# Varying a minibinder against an ABC transporter permease

The target is an ABC transporter permease from Betaproteobacteria, possibly a single domain of it.

Target sequence: MGGNALSYTTVRLTDRNFHRFAADTVSKLRSLLPGRKISAIEAYRSKSDFGDLDVLVESSDYDPFKAAEALGAIEIVRNGPVTSIGVVVRPELGLLHGNVFQVDLIAIDEPSFDYAKGYFAFNDLGNLVGRIAHAMGVSHRHDGLYFYVRDGDYKFREICLTKDHALALAFLGFSLERFAQGFETLEEIFRFVGNSPFFNSDIFLLENRNAVSRVRDRKRKTYTAFLSWCELHHELPQFPFPEDKAAWQPRIEEYFPHFNHEHAAALQDLSNQRLAKEKFNGALVASLTGLEGKALGELMKRIKTSFGGPEALRSEVLGITEEALRQRILDTHTAMLNDRP

Starting binder: MSDVEITLESAERDREEGVVEATVIVDIPRRDLNNSGMGVVIRNREDIRDLLAAEGITNVTMSDEDPPEIQDHPDPDKVRLVLRYAEEQAPR

In silico complex, binder last:
């Protein structure tokens, strides 16, 4: 959200001009969309200038192009849930170089809105908090706090632990009261993270991140500034994270009562998937049909589709005899050959 | 008959880190996008794994901290999810 989505050259606004512009923009949006949740993203108080304005807008029946027109957009760029617009900030001067300011309209569904407001507040604080969350075996996202059930390196299922940002902060060891006071400086944000009872500077070190995260985060200015700050502050807590993240499970169960049932169901589904794969797999299909390579892959996909998708595949395969499964494979192979031109 | 299209856009070495970074594109109908797109990633994980494996990329990681990047698609009824994976050093 760095003010670079547009083809027009954009300006930065000073603190006073920014806050006036932001208040006006939010007022226009609220007039256009009465009763809708709308919130400008909050920054630390001493921030001297701004490259863009980020506004969260509740997404139910929301038309971002009508909102953009009402705000006087001269350029509109859409990237998924984000609609970036260029607005002339000094219209009396016309379309001069550096007279366009970027506004990002971020569509968020109602159940996630308050969590997203907390997540996006105060620059990259959400990302830093997310690193502690990851060390505790959960994921702090803009749309909630999640637990992932994994199958190897890949995610098998997500469990939404909460959409209550205050409860997520409490679970992660942060004070909602301190968060609600906001921050004067970027250093205060860093100290909020470093004062967590679950803080350990080692979990942030790039060498302790996976390859994807290292490549990404080494390019993030706030993240590298945080690392430098930690090197200068040896007084910070160094929570001894357990080697096995399963150690966090009792705390997850305590804070999120629905977790036990959903987690057990997910583990059962994963076990069933593994059992179904033992019974139905590429080796079996290859042995029955003689196919290999792309043709085998095509038949495998066709068979899976014939079961009605991955969930139905698991239950159907486990529920039929090996003989019935073999016949289904052979019948599908025949049908595939008959459909080829 | 899935409306999901999965392609490998690139596999390039990041010279600074010395790893191969693979970019996978998942195009879906816009109506199927919910929240972060993570459900789409989870649902299609085996097809993504098979795609990467066919290119010789088998010991991979992805970021755990952010949902996939969501981009516009030339077809206004679709959206594009951009997934970044990196091949780690030899597995144990």
């Amino acid at each position: 959200m760095g003010g670079n989505a547009l083809s027009y050259t954009t300006v930065r606004l000073t603190d006073r001009n920014f806050h006036r512009f932001a208040a006006d923009t939010v007022s226009k949006l609220r007039s256009l969309l009465p009763g809708r949740k709308i919130s400008a993203i909050e920054a630390y108080r001493s921030k001297s200038d701004f490259g863009d304005l980020d506004v969260l807008v509740e997404s139910s029946d929301y038309d971002p192009f009508k909102a953009a027109e009402a705000l006087g957009a001269i350029e509109i760029v859409r990237n998924g849930p984000v609609t970036s617009i260029g607005v002339v900030v000094r219209p009396e001067l016309g379309l001069l170089h550096g007279n366009v300011f970027q506004v990002d309209l971020i569509a968020i569904d109602e159940p996630s809105f308050d969590y997203a407001k907390g997540y996006f507040a105060f620059n990259d604080l959400g990302n830093l908090v997310g690193r502690i969350a990851h060390a505790m075996g959960v994921s702090h996202r803009h749309d909630g706090l999640y637990f992932y059930v994994r199958d190897g390196d890949y995610k098998f299922r997500e469990i939404c632990l909460t959409k209550d940002h205050a409860l997520a902060l409490a679970f992660l060891g942060f004070s909602l009261e301190r968060f609600a006071q906001g921050f004067e400086t970027l250093e205060e944000i860093f100290r909020f993270v470093g004062n967590s009872p679950f803080f350990n500077s080692d979990i942030f070190l790039l060498e302790n991140r996976n390859a994807v995260s290292r490549v990404r985060d080494r390019k993030r200015k706030t993240y590298t500034a945080f690392l430098s700050w930690c090197e200068l502050h040896h007084e910070l807590p160094q929570f001894p994270f357990p080697e096995d993240k399963a150690a966090w499970q009792p705390r997850i169960e305590e804070y999120f009562p629905h977790f036990n049932h959903e987690h057990a169901a997910a583990l059962q589904d994963l076990s069933n998937q593994r059992l179904a794969k033992e019974k139905f797999n590429g080796a079996l299909v290859a042995s029955l049909t003689g196919l290999e390579g792309k043709a085998l892959g095509e038949l495998m996909k066709r068979i899976k589709t014939s079961f009605g998708g991955p969930e139905a595949l698991r239950s159907e395969v486990l529920g039929i005899t090996e003989e019935a499964l073999r016949q289904r494979i052979l019948d599908t192979h025949t049908a595939m050959l008959n459909d080829r031109p | 008959m899935s409306d999901v299209e999965i392609t490998l856009e690139s596999a390039e070495r990041d010279r600074e880190e010395g790893v191969v970074e693979a970019t996978v594109i998942v195009d879906i109908p816009r109506r199927d996008l919910n929240n972060s797109g993570m459900g789409v990633v989870i649902r299609n994980r085996e097809d993504i794994r098979d795609l990467l494996a066919a290119e010789g990329i088998t010991n991979v990681t992805m970021s755990d901290e952010d949902p996939p990047e969501i981009q516009d698609h030339p077809d206004p009824d679709k959206v594009r999810l951009v997934l970044r994976y990196a091949e780690e050093q030899a597995p144990r």

All structures and outcomes described here are computed predictions rather than laboratory measurements.

## 1. M38L+E88V

The starting binder is the first template, meaning the best design so far. Its helical Met38 rests against target Tyr148 and Lys155, while Glu88, in a loop, touches target Ala211 and hydrogen-bonds to its backbone.

Once M38L+E88V is in the sequence, predicted affinity is far lower, and no reliable bound structure emerges. Branched leucine may fit less well than flexible methionine, and valine has no side-chain hydrogen bond to offer. Either change could be responsible.

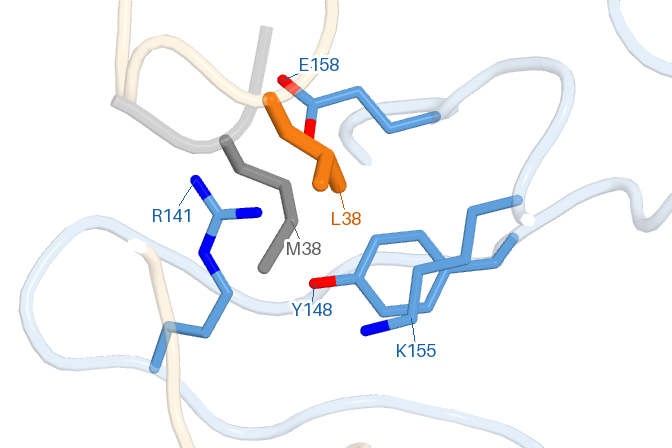
M38L beside target Arg141, Tyr148, Lys155 and Glu158, with the old side chain gray, the new one orange and target residues blue. Each close-up shows one of several predicted models, with close polar atoms joined by dashes; only those that persist from model to model count as bonds in the text.

## 2. E17Q+R45L+D66Q

Binder Glu17 and Asp66, both in loops, form salt bridges, the first with target Arg214 and Arg218, the second with Arg216 and Arg220. On the binder's helix, Arg45 lies against target Tyr154 and Phe156 and hydrogen-bonds to Gln273.

Built from the template, this variant is predicted to be much the weaker binder, with no settled placement. Neutralizing two acids that face arginines plausibly costs attraction, though the leucine's share cannot be separated.

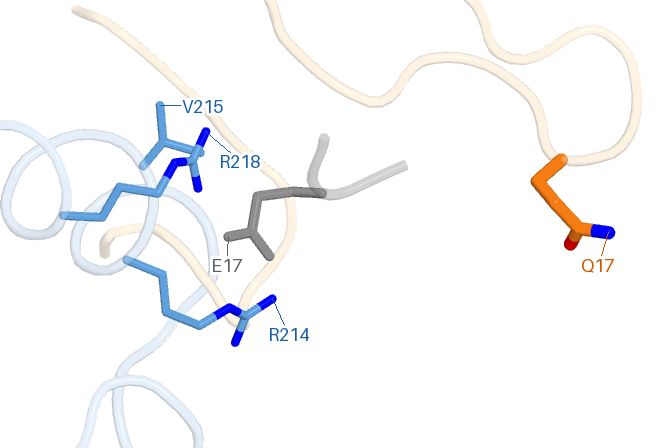
E17Q, overlaid on the earlier pose, near target Arg214, Val215 and Arg218.

## 3. I42R+Y85F

The binder's helical Ile42 sits against the target strand running from Lys155 to Glu158. Binder Tyr85, on a strand, only grazes target Tyr154 and Val212.

Assuming the binder acquires I42R+Y85F, the complex is expected to be far less stable. Its geometry is uncertain, but a long cation probably suits a snug site beside target Lys155 and Arg157 poorly. The missing tyrosine hydroxyl may also matter.

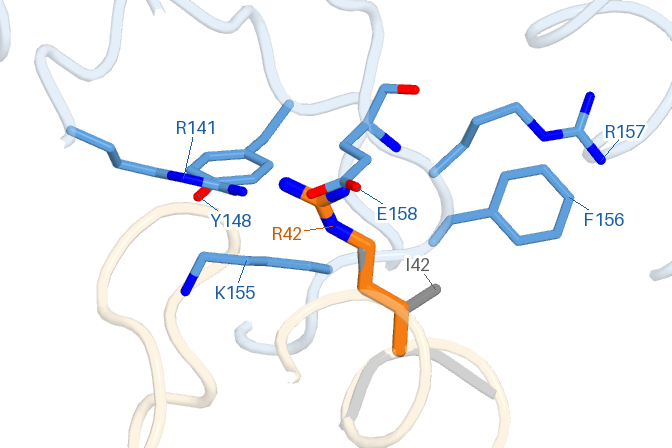
I42R, superimposed on the earlier pose, with target Tyr148 and Lys155 through Glu158.

## 4. E65D+A86P

From a binder loop, Glu65 forms salt bridges with target Arg131, Arg209 and Arg216. Ala86, on a binder strand, contacts target Ala211 and Val212.

The predicted binding outlook for E65D+A86P is strongly negative, and no dependable pose is found. Aspartate keeps the charge but may fall short of the arginines. Proline lacks a backbone NH and could also distort the strand.

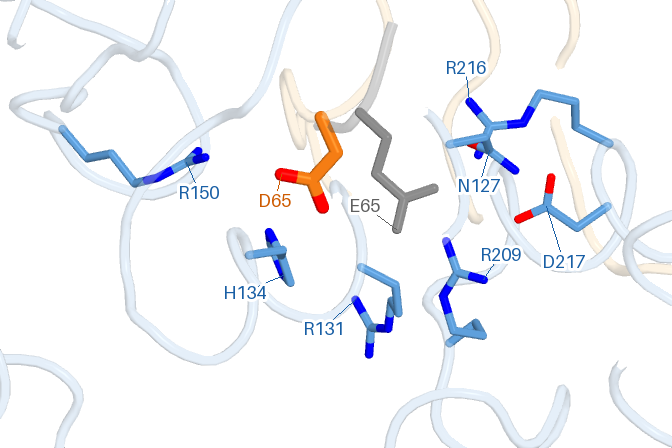
E65D, placed on the earlier pose, among target Arg131, His134, Arg209 and Arg216.

## 5. V60Y+D66Y+E88D

All three positions lie in binder loops. Val60 touches target Tyr154, Asp66 pairs with target Arg216 and Arg220, and Glu88 hydrogen-bonds to the backbone of target Ala211.

With these changes, computed binding comes out much weaker than for the template, without a trustworthy arrangement of the chains. The tyrosines may crowd the interface, one of them at the cost of a charge, and the shorter Asp88 may miss its partner.

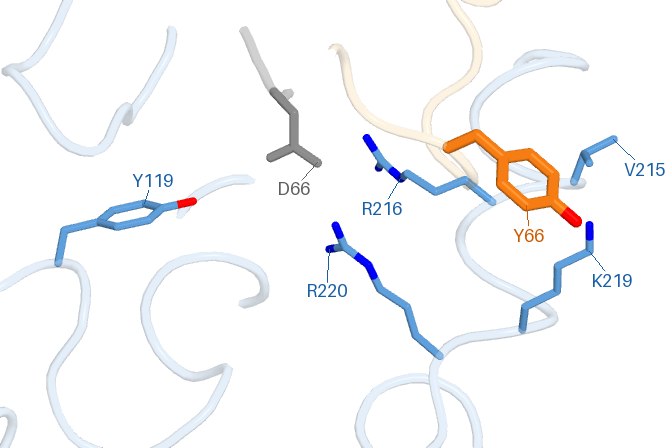
D66Y, overlaid on the earlier pose, near target Tyr119, Arg216 and Arg220.

## 6. D72L+Q89R

In the binder's loops, Asp72 lies against target Arg78, and Gln89 has no persistent partner.

Once D72L+Q89R is in place, modelled affinity drops steeply, and the binding mode is unresolved. Removing an acid and adding a base may be unfavorable against so many target arginines, although the modest original contacts hardly explain a loss this large.

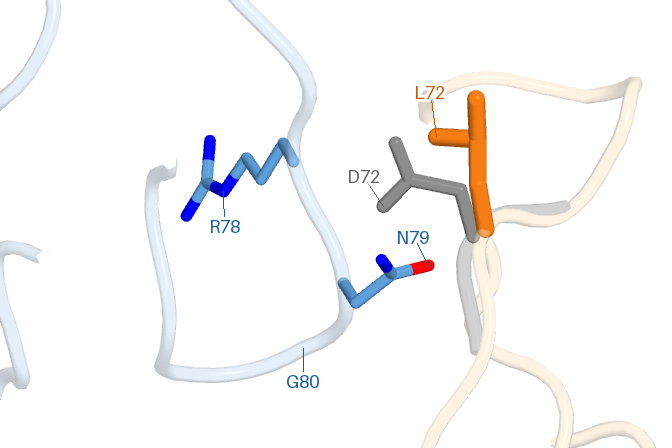
D72L, laid onto the earlier pose, beside target Arg78, Asn79 and Gly80.

## 7. G39D+I42R

Both changes fall in the binder's helix, where Gly39 brushes target Glu158 and Ile42 covers the stretch from Lys155 to Glu158.

This variant of the template is predicted to bind far more weakly and has no convincing pose. Asp39 could repel target Glu158. I42R has now accompanied two large losses with different partners, which casts suspicion on it without isolating it.

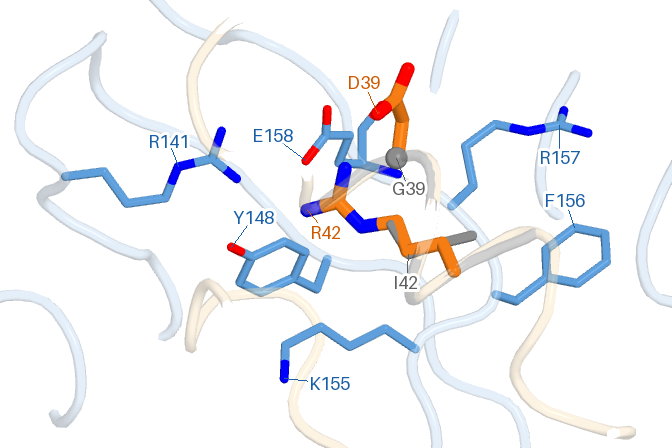
G39D+I42R, superimposed on the earlier pose, facing target Tyr148 and Lys155 through Glu158.

## 8. V60M+S63Y

Within one binder loop, Val60 contacts target Tyr154 and Ser63 hydrogen-bonds to target Arg216.

Assuming the binder takes on V60M+S63Y, the complex is predicted to be about as stable as before. Met60 merely skims target Asp153, and Tyr63 settles against target Asn210. Binder Thr61 loses Asn210, and Glu65 loses its bridges to target Arg131 and Arg209. The tyrosine's packing may offset these losses. The template stays unchanged.

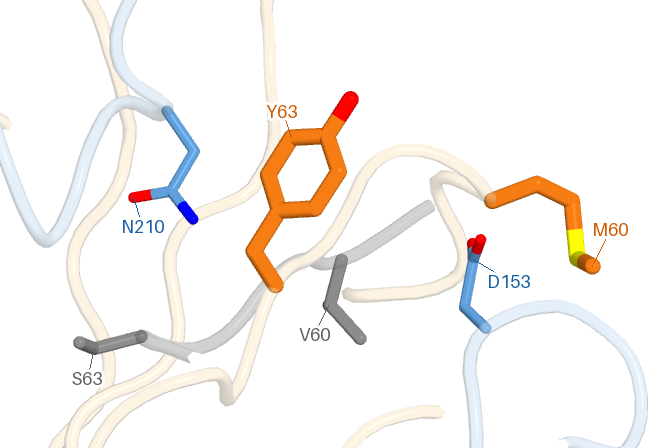
V60M+S63Y near target Asp153 and Asn210, with the old binder laid onto the new pose.

## 9. I28L+Q71R

Both residues sit on binder strands. Ile28 has no lasting contact with the target, and Gln71 lightly touches target Asn79 and Gly80.

The computed binding outlook for I28L+Q71R is positive, and this variant becomes the template. Leu28 remains away from the target, and Arg71 grazes the same residues as the glutamine. The contacts do not explain the gain; an effect on the binder's own fold is one possibility.

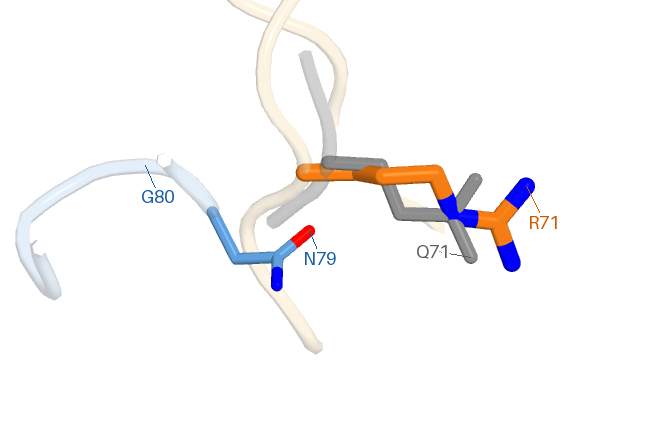
Q71R beside target Asn79 and Gly80.

## 10. R15E+N34D+R45H

Binder loop residues Arg15 and Asn34 have no regular target partners. Helical Arg45 rests on target Tyr154 and Phe156 and hydrogen-bonds to Gln273.

With R15E+N34D+R45H, predicted binding comes out stronger than for the template, and all three changes are carried forward. His45 keeps the aromatic contacts but gives up Gln273, while Glu15 and Asp34 stay unengaged. Elsewhere, binder Val60 and Ser63 gain backbone hydrogen bonds to target Asp153 and Lys155, respectively, and binder Arg30 meets target Arg78.

Each change makes the binder more negative, which may suit this basic surface. A compact ring at 45 may also let the neighboring loop settle closer.

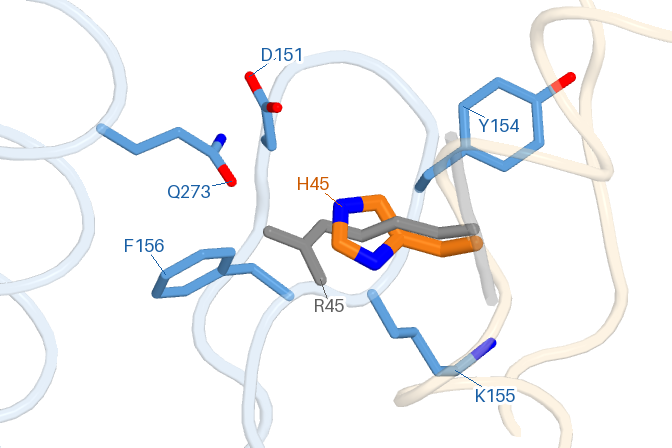
R45H with target Tyr154, Phe156 and Gln273.

## 11. R30Q+E88L

Binder Arg30, in a loop, presses against target Arg78 despite their like charges. Glu88 now only brushes target Ala211 and Arg214.

Once R30Q+E88L is introduced, expected affinity is lower, so the template is kept. Gln30 still touches Arg78, but Leu88 finds no steady partner. The backbone hydrogen bonds of binder Val60 and Ser63 disappear, as does Thr61's contact with target Asn210. Any relief from repulsion seems outweighed by this loosening, which cannot be assigned to either change.

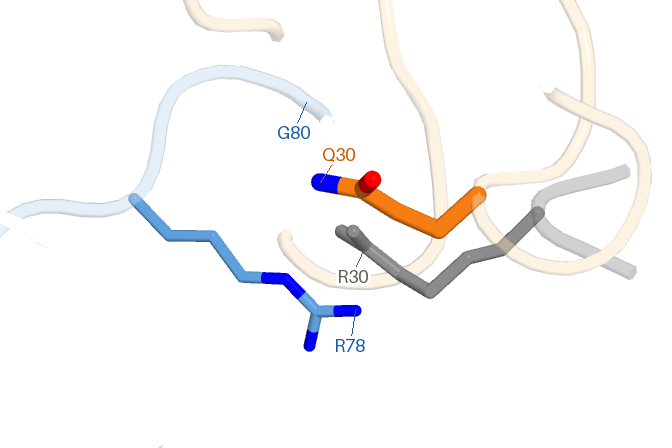
R30Q near target Arg78 and Gly80.

## 12. E46R+R49T

On the binder's helix, Glu46 forms a salt bridge with target Lys277. Arg49 bridges to target Asp151 and lies against Tyr154, while also approaching the like-charged Lys277.

Made from the template, E46R+R49T is predicted to be the weaker binder and is dropped. Arg46 makes no stable contact, and Thr49 retains only Tyr154. Binder His45, Val60 and Thr61 also lose interactions. The likely cause is the loss of complementary charges: the helix previously presented an acid to the lysine and a base to the aspartate.

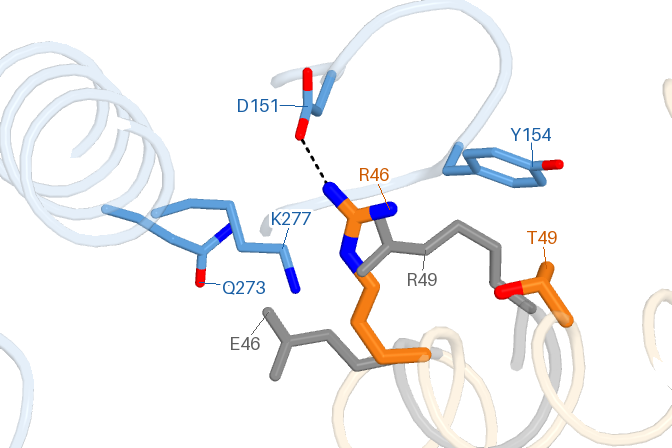
E46R+R49T with target Asp151, Tyr154 and Lys277.

## 13. E21L+E88R

Binder Glu21, on a strand, makes glancing contact with target Val215, as loop residue Glu88 does with target Ala211 and Arg214.

Assuming the binder acquires E21L+E88R, the modelled complex is more stable, and this variant becomes the template. Arg88 forms a salt bridge with target Asp153, and Leu21 skims target Ala211 and Val215. Binder Glu17 takes over from Val19 in touching Ala211.

The new ion pair is a plausible source of the gain, since valine, aspartate and leucine at 88 could not supply it. The nonpolar Leu21 may contribute too.

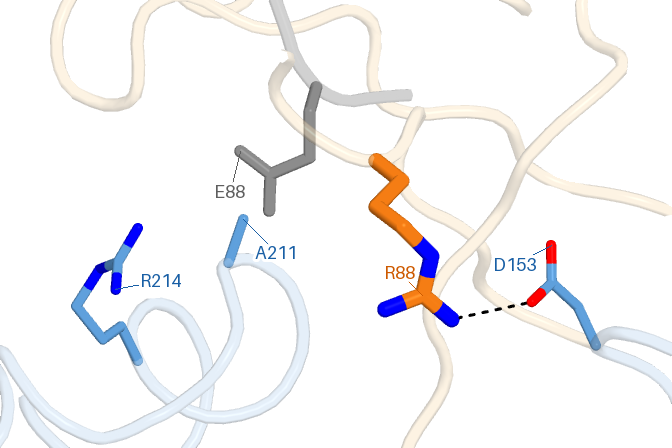
E88R with target Asp153, Ala211 and Arg214.

## 14. N35F+D66Q

In the binder's loops, Asn35 contacts target Ile108 and Asp143 and hydrogen-bonds to Asp109 and Ser112. Asp66 lies against target Arg216 and forms salt bridges with it and Arg220.

The predicted binding outlook for N35F+D66Q is neutral, and the template stands. Phe35 trades the hydrogen bonds for packing against target Ala107, Ile108 and Asp143. Gln66 holds Arg216 through packing and a hydrogen bond. Binder Ile42 loses target Tyr148, and Ser63 loses its bond to Arg216.

Added nonpolar contact may balance the polar losses. The result also suggests that D66Q alone does not account for the large drop in variant 2, although the background differs.

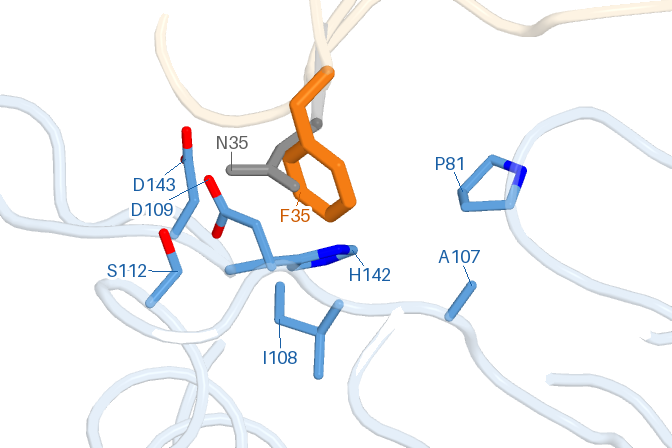
N35F among target Ala107, Ile108, Asp109, Ser112 and Asp143.

## The resulting design

Variant 13 is the best overall, combining R15E+E21L+I28L+N34D+R45H+Q71R+E88R. It is predicted to bind far better than the starting design, through a confidently modelled interface.

Final binder: MSDVEITLESAERDEEEGVVLATVIVDLPRRDLDNSGMGVVIRNHEDIRDLLAAEGITNVTMSDEDPPEIRDHPDPDKVRLVLRYAERQAPR

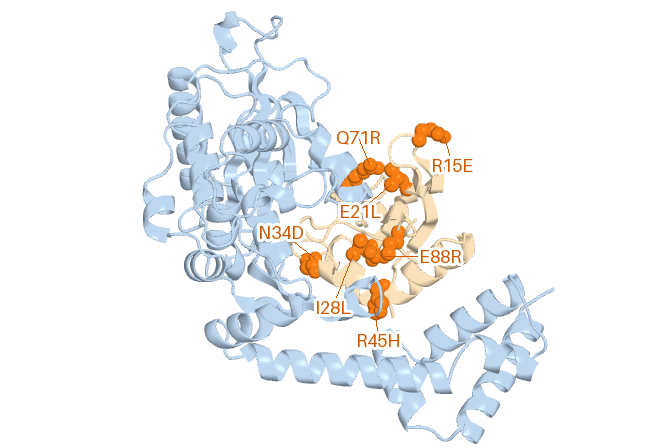
The whole final complex, with the target pale blue, the binder pale orange and side chains that differ from the start as orange spheres.

## What the target wants

The predictions favor acids opposite the target's basic patches: binder Glu16 and Glu17 at Arg218, with Glu17 also reaching Arg214; Asp64 at Arg150 and Lys155; Glu65 at Arg131 and Arg209; and Glu46 at Lys277. Asp66 pairs with target Arg216 and Arg220, though glutamine is tolerated alongside Phe35. Positive charge is favored where it meets an acid, as binder Arg49 and Arg88 do at target Asp151 and Asp153.

The target's Tyr148 and its Tyr154 to Glu158 stretch are best served by close packing, from nonpolar binder Met38, Ile42 and Val60 and the ring of His45. Backbone hydrogen bonds from binder Val60 and Ser63 accompany the better designs.

The predictions argue against arginine at binder position 42 or 46, a shorter acid at 65, proline at 86, nonpolar residues at 72 or 88, and removing several salt bridges at once. Because every variant combines changes, these are cautions rather than proven effects of single residues.